Mutational analysis of a nanobody against an endonuclease

Endonuclease target (possibly a single domain): MSIVKWMVNSWNDNPRLCEFVKETNHFYIKSNKSRKSKISRYHDFFDTEQEALDFIHSRKQKKEEKKRLKMIQDAAPDLLEALVDLIECEHTTPELWEAARAAIAKTTA

Starting nanobody: QVQLQESGGGVVGPGGSLRLACAFSGRILSRFDTAWFRQTPGEERDFVAAIERSDGSTSYGDFVEGRFTITRDNAKNTVNLQMNFLKPEDTADYYCAAIKEEFDGYLSYYWGQGTQVTVSS

Predicted complex (target, then binder):
């Protein structure tokens, strides 16, 4: 009797179908007696392909959100400077508005 | 930029020993977890050993069975894998990796070029 799992390695987004012949509390065991830990930093196991794909999708979304947050963080000094300049200015100028737009653009680039 | 270079691979008889070394560029060893993986043709890379940047904690793949030891030499900016009691099934390309955890469970990997270990009778 075989145990079938979908494996996702932490270094790529390619789910792989794996067959095991038995399991222990901590391991899945292949027919050649090699073992895979059920819990690892380096892979995750799922019962279905769809669960593996959902995991990969969620991980990609978190990566993109972290990238957006870092861009906002990196732009923050320019955003602050632009806002201070606009607040302290009696009359705005095209140059001030261009600086503000450039700072905002850094959050999405 | 992170650059890694493995060395120490070779051919050895069963029961023999080899010592692999991974040299890092720029004395940045303290910024990354480091690990060894191995790969046979047609298969994905498999975890061998890791050492954490923060406290030097080590972990080992199941097949290691106490035979391998990972160590870090901060002065030489290297990570070493001492491999004892080698078996034919240990034959593989061995890769050093620098690993950064970007967020919960997501790891960024920087790989070396690999060094071949062959265990034959």
């Amino acid at each position: 009797m075989s145990i079938v799992k979908w494996m996702v390695n932490s270094w790529n987004d390619n789910p792989r179908l794996c067959e095991f012949v038995k399991e222990t509390n901590h391991f899945y065991i292949k027919s050649n007696k090699s073992r895979k830990s059920k819990i690892s930093r380096y892979h995750d196991f799922f019962d279905t392909e769809q669960e593996a794909l959902d995991f990969i999708h969620s991980r990609k979304q978190k990566k993109e959100e972290k990238k957006r947050l870092k861009m906002i963080q990196d732009a923050a000094p320019d955003l602050l400077e632009a806002l201070v300049d606009l607040i302290e200015c009696e009359h705005t100028t095209p140059e001030l508005w261009e600086a503000a737009r450039a700072a905002i653009a850094k959050t999405t680039a | 930029q992170v650059q890694l270079q493995e060395s120490g691979g070779g051919v050895v008889g069963p029961g023999g020993s080899l010592r692999l070394a991974c040299a890092f560029s720029g004395r940045i060893l303290s910024r990354f977890d480091t690990a060894w993986f191995r790969q046979t043709p047609g298969e994905e890379r498999d975890f061998v050993a890791a050492i954490e940047r923060s406290d030097g904690s080590t972990s080992y793949g199941d097949f290691v069975e106490g035979r391998f030891t990972i160590t870090r030499d901060n002065a030489k900016n290297t990570v070493n894998l001492q491999m004892n009691f080698l078996k034919p099934e240990d034959t593989a390309d061995y890769y050093c990796a620098a690993i950064k955890e970007e967020f919960d469970g997501y790891l960024s990997y920087y790989w070396g070029q690999g060094t071949q270990v062959t265990v034959s009778s």

The site combines target strands and loops, bearing S10, W11, R41 and Y42, with a basic helical patch at R59, K62, K63 and K66. Binder framework residues F37, F47 and W111 cover the aromatic pair, acidic binder residues pair with target R16, K36 and R41, and CDR3 reaches across to the helical patch. Numbering is sequential along each chain, and mutations always refer to the binder. All structures and binding outcomes here are computed predictions, not experimental measurements.

1. E102L+F103L is strongly disfavored by the calculation relative to the starting nanobody. Binder F103 originally lies against target K62, K63 and K66, while E102 only grazes K66. The variant has no reliable binding pose, so the loss cannot be traced to either mutation.

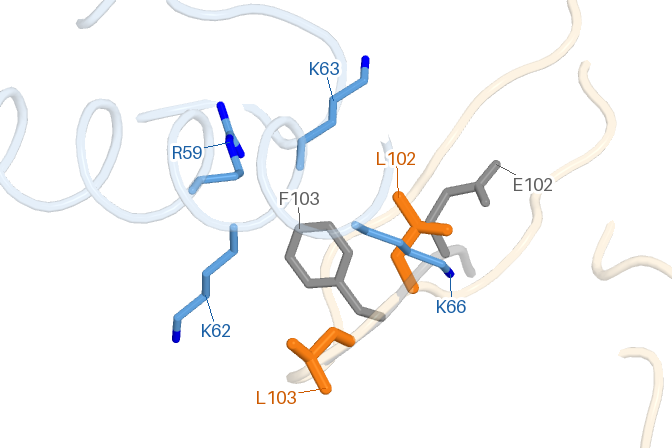
Binder E102L+F103L near target R59, K62, K63 and K66, with old side chains gray, new ones orange and target residues blue. These views use one predicted model apiece and draw its polar contacts as dashes; a bond that most other predictions lack is treated as absent in the text.

2. With Y106T+L107Q, predicted affinity falls sharply. In the parent sequence, Y106 rests on target R59 and K63 and hydrogen-bonds to K63, while binder L107 covers target R41 and Y42. No convincing complex forms, possibly because the polar replacements offer too little nonpolar surface.

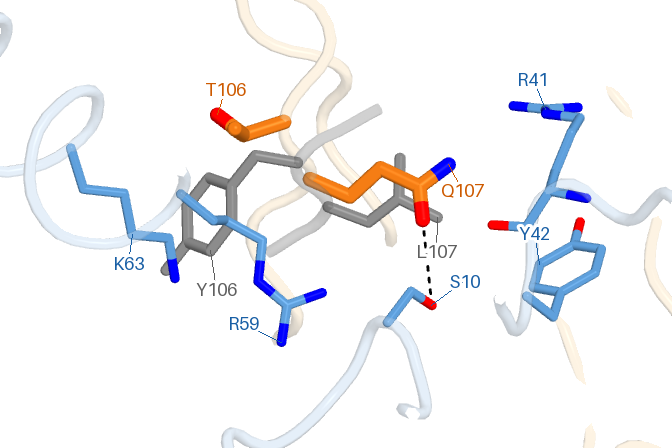
Y106T+L107Q beside target S10, R41, Y42, R59 and K63.

3. D33I+Y109E underperforms badly in silico. It removes the CDR1 carboxylate that pairs with target R41, along with the tyrosine that hydrogen-bonds to target S10 and leans on W11. Either loss could matter, but the variant's placement is too uncertain to tell.

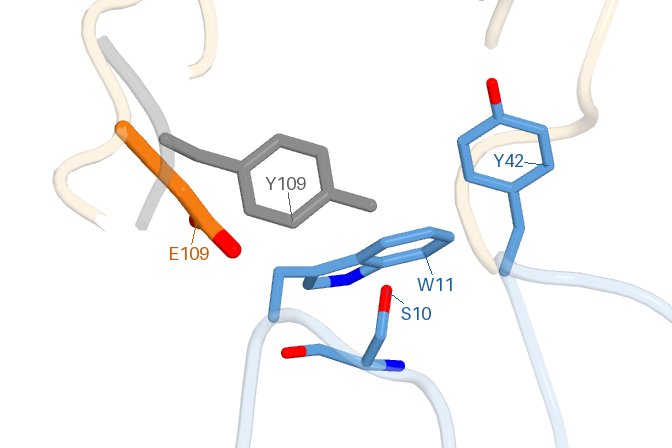
Y109E overlaid on the parent's pose, with target S10, W11 and Y42.

4. The predicted effect of Y106N+L107F is strongly negative, and no dependable pose emerges. Asparagine may be too short to replace tyrosine along target R59 and K63, and a rigid phenyl ring may fit poorly where leucine meets target R41 and Y42.

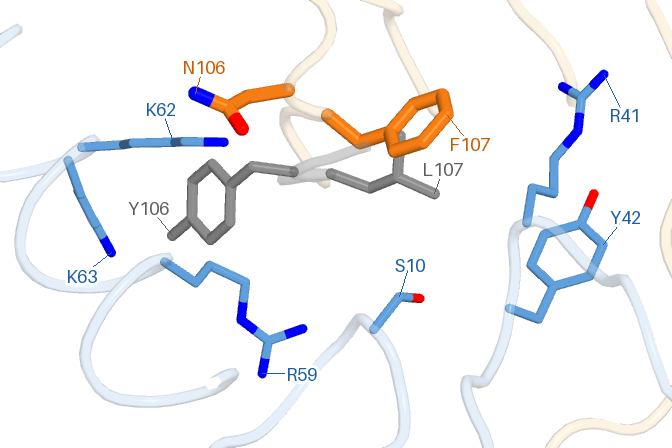
Y106N+L107F among target R41, Y42, R59 and K63.

5. For I99G+Y109R, predicted affinity is much lower. Binder I99 only brushes target R41 and Y42, though glycine could loosen CDR3. Arginine replaces the ring lying on target S10 and W11 and brings positive charge to an already basic site. Without a trustworthy pose, these explanations remain tentative.

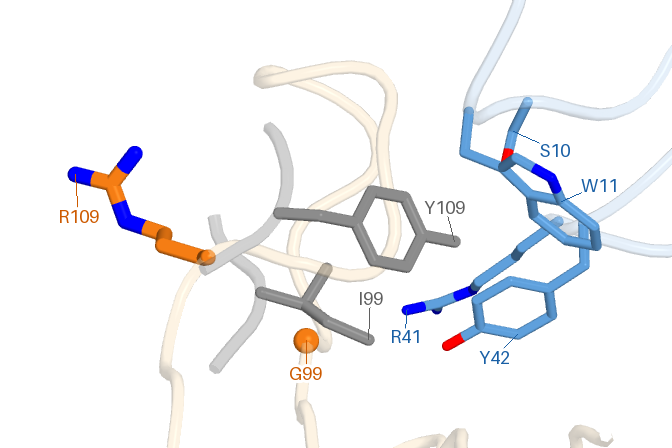
I99G+Y109R with target S10, W11, R41 and Y42.

6. F103L+Y109V is favored by the calculation and becomes the parent sequence. L103 still touches target K62 and K63 but not K66, and V109 stays on target W11 without the hydrogen bond to S10. Elsewhere, binder E43 gains a salt bridge to target K30, E44 meets target M7, and the G105 backbone bonds to target R59. Binder R45 leaves target W11, and Y106 loses its hydrogen bond to target K63. The smaller side chains may let the nanobody settle differently, though neither mutation is tested alone.

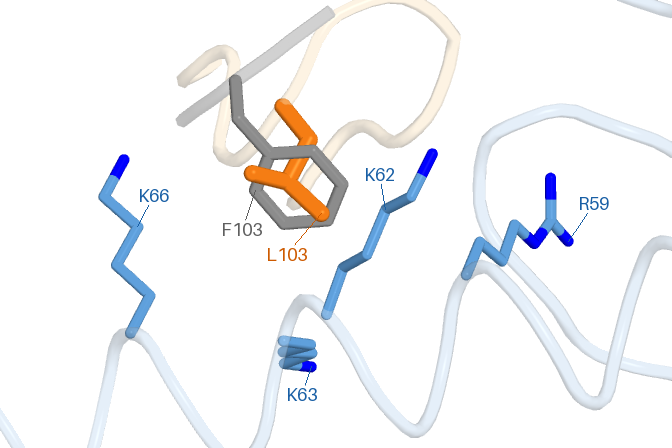
F103L beside target R59, K62, K63 and K66.

7. Predicted affinity falls steeply with L103M+L107N. The parent's L103 lies on target K62 and K63, while its L107 fits against target S10, R41 and Y42 and shares a backbone hydrogen bond with S10. The variant cannot be placed reliably. A polar amide may suit that niche poorly, although methionine could also contribute.

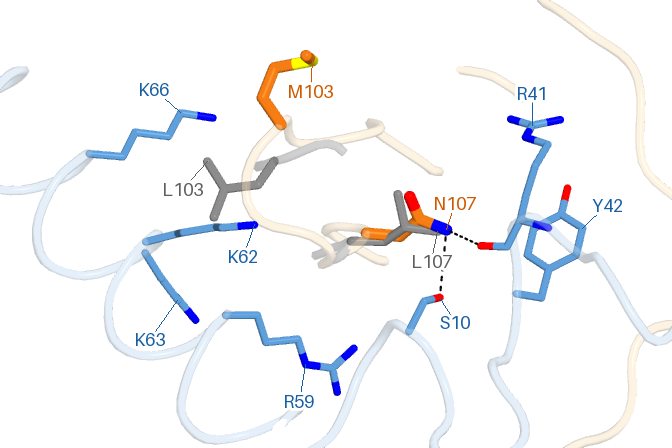
L103M+L107N near target S10, R41, Y42, K62 and K63.

8. E101T+E102Y has a large negative predicted effect. The salt bridge from binder E101 to target R41 becomes a hydrogen bond, and position 102 loses its backbone bond to target K66. Binder Y106 shifts from target K63 to W11, while L103 releases target K62 and G105 releases target R59. Removing acidic residues may weaken the loop's hold on this basic surface.

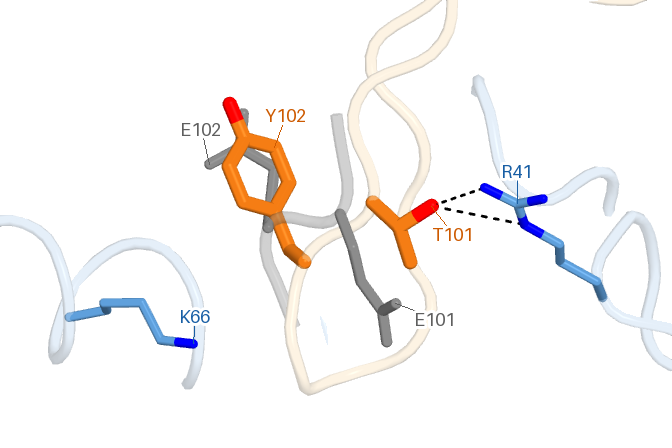
E101T+E102Y with target R41 and K66.

9. D33E+L107D underperforms the parent sequence in silico. E33 keeps its charge but loses the salt bridge to target R41. D107 pairs with that arginine instead and adds a hydrogen bond to target S10, yet no longer covers Y42. The new polar contacts and some added framework packing apparently do not repay these losses.

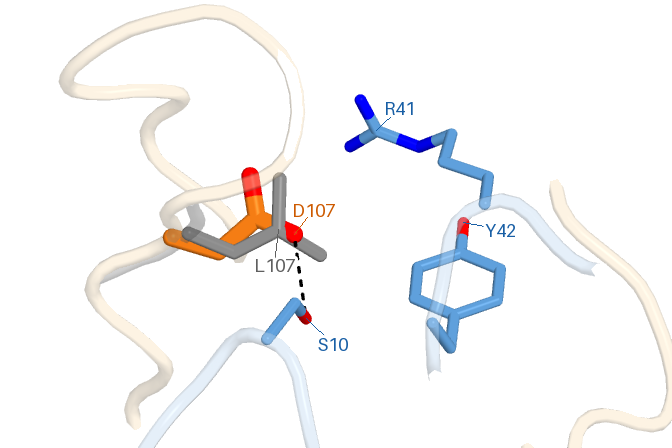
L107D beside target S10, R41 and Y42.

10. The calculation heavily disfavors Y106Q+V109W and yields no credible pose. Glutamine removes the ring lying along target R59 and K63, and tryptophan may be too bulky for the place valine occupies beside target W11.

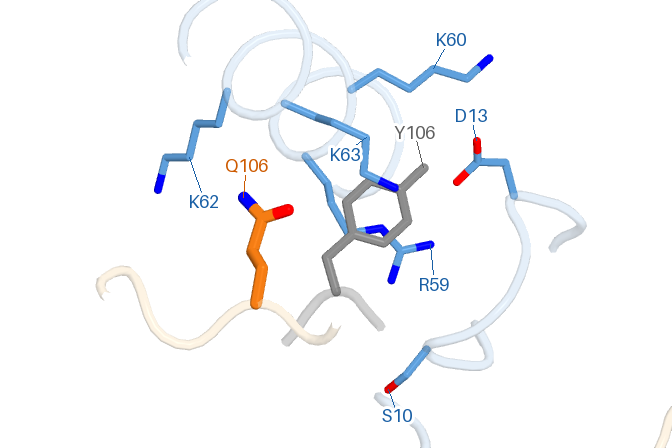
Y106Q among target S10, D13, R59 and K63.

11. With G105L+L107Q, predicted affinity is far lower. Binder G105 bonds to target R59 through its backbone, and leucine could crowd this part of the loop. Glutamine again puts a polar group in place of the leucine on target R41 and Y42. The variant's own contacts are unresolved.

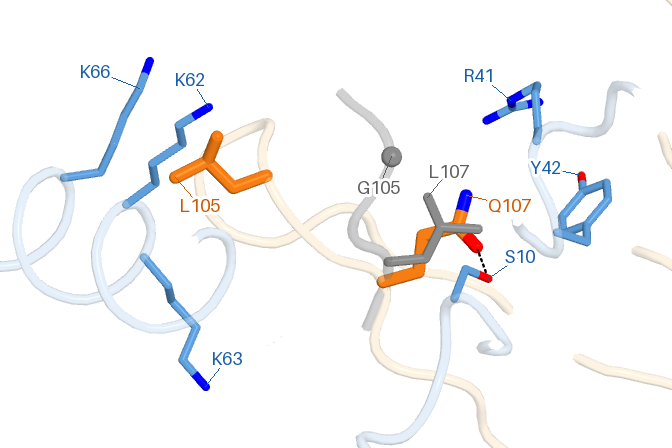
G105L+L107Q near target S10, R41, Y42, K62, K63 and K66.

12. The predicted effect of E101Q+Y106Q is negative. Q101 offers target R41 a hydrogen bond in place of a salt bridge. Q106 stays on target R59 and bonds to D13 but leaves K63. Binder L103 slides from target K62 and K63 to K66, E102 loses its backbone bond, and D104 meets target K62. Lost charge, lost aromatic packing or both may be responsible.

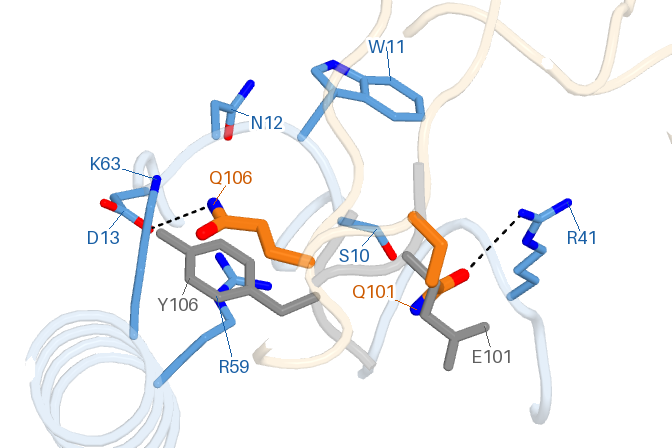
E101Q+Y106Q with target D13, R41, R59 and K63.

13. E102Q+G105S leaves predicted affinity essentially unchanged, and the parent sequence is retained. Positions 102 and 105 keep their hydrogen bonds to target K66 and R59, respectively. These use the binder's backbone, which may explain why modest side-chain changes are tolerated.

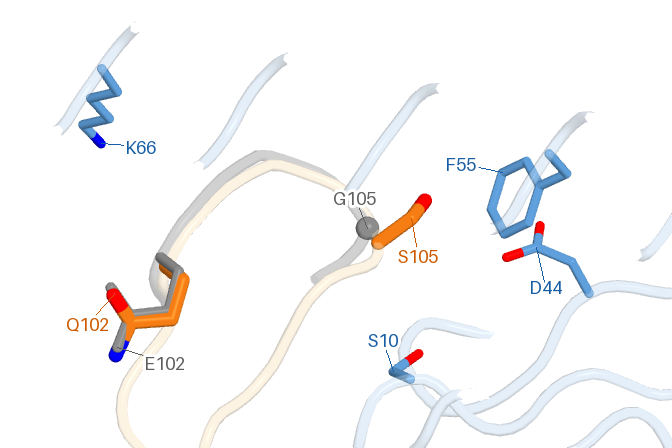
E102Q+G105S near target S10, D44, F55 and K66.

14. Y106A+L107W underperforms by a wide margin in silico, with no well-defined complex. Alanine probably cannot span target R59 and K63 as tyrosine does, and tryptophan may overfill the space by target S10, R41 and Y42.

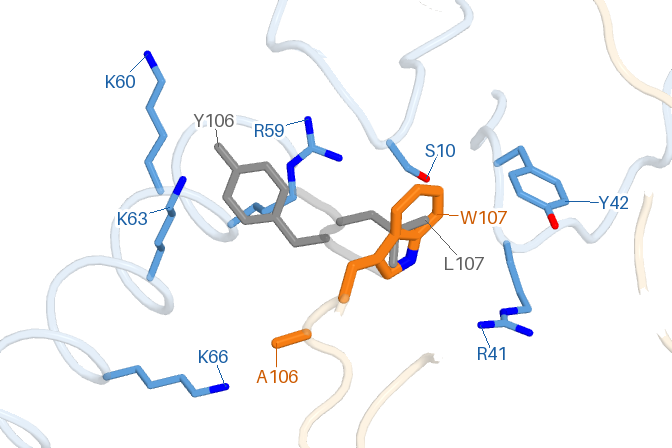
Y106A+L107W among target S10, R41, Y42, R59 and K63.

15. E102D+V109Y is strongly disfavored by the calculation. The restored tyrosine regains its hydrogen bond to target S10, and D102 touches target K66 without the backbone bond. Binder E43 and E44 lose target K30 and M7, while Y106 replaces L103 on target K62. This partial reversal of variant 6 suggests that valine helps seat the framework, although E102D may share the blame.

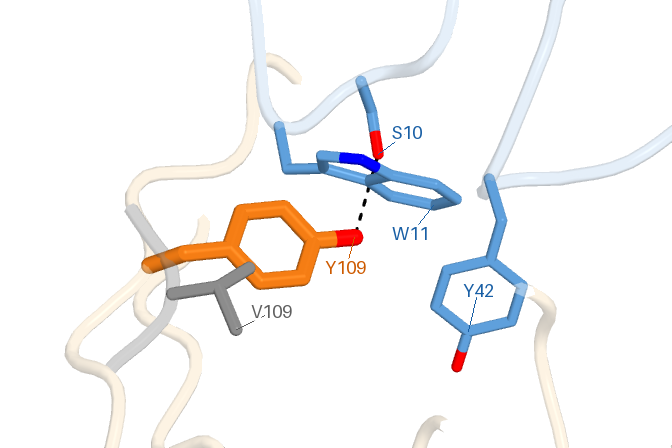
V109Y beside target S10, W11 and Y42.

16. With E102L+D104E, predicted affinity rises, and both mutations are kept. L102 preserves the backbone bond to target K66, and position 104 has no persistent target contact before or after. Binder L103 regains target K66 and the G105 backbone bonds to target S10, while L107 comes off target R41. The benefit may therefore arise indirectly, through loop shape.

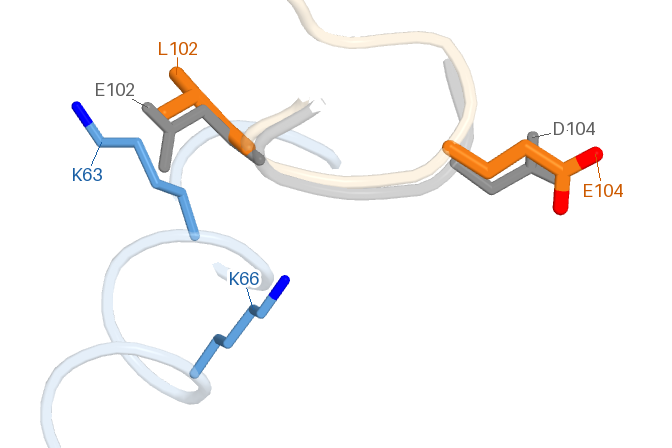
E102L+D104E with target K63 and K66.

The best design is variant 16, carrying E102L+F103L+D104E+Y109V: QVQLQESGGGVVGPGGSLRLACAFSGRILSRFDTAWFRQTPGEERDFVAAIERSDGSTSYGDFVEGRFTITRDNAKNTVNLQMNFLKPEDTADYYCAAIKELLEGYLSVYWGQGTQVTVSS

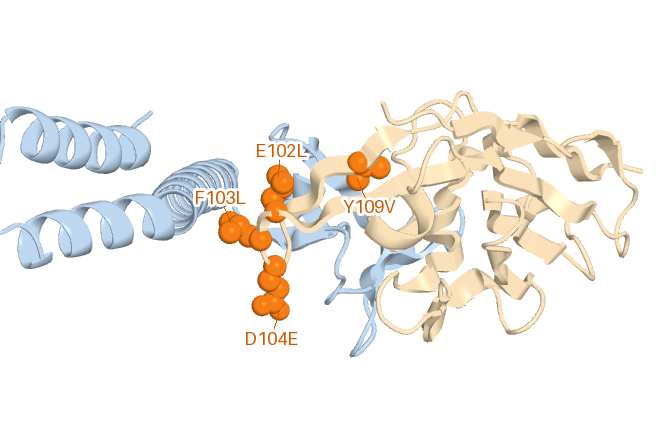
The final complex, with the target pale blue, the binder pale orange and side chains that differ from the start as orange spheres.

Its predicted affinity is far higher than that of the starting nanobody, with moderate confidence in the modelled interface. It includes E102L+F103L, a pair strongly disfavored on its own, so the effect of those mutations depends on the rest of the loop.

The predictions favor a binder that covers target W11 and Y42 with nonpolar side chains: framework F37, F47 and W111, leucine at 107 and a compact valine at 109. Against the helical patch, they favor L103 and Y106 lying along the long basic side chains, with Y106 also hydrogen-bonding to target D13. Acidic binder residues supply the salt bridges: D33 and E101 to target R41, and E43, D46 and D62 to target K30, K36 and R35, respectively. The binder backbone adds hydrogen bonds from 102 to target K66 and from 105 and 107 to target S10.

The calculations argue against replacing binder D33, Y106 or L107, neutralizing E101, or placing a charged or bulky residue at 109. Because every variant changes two positions, each of these preferences is an inference from paired mutations.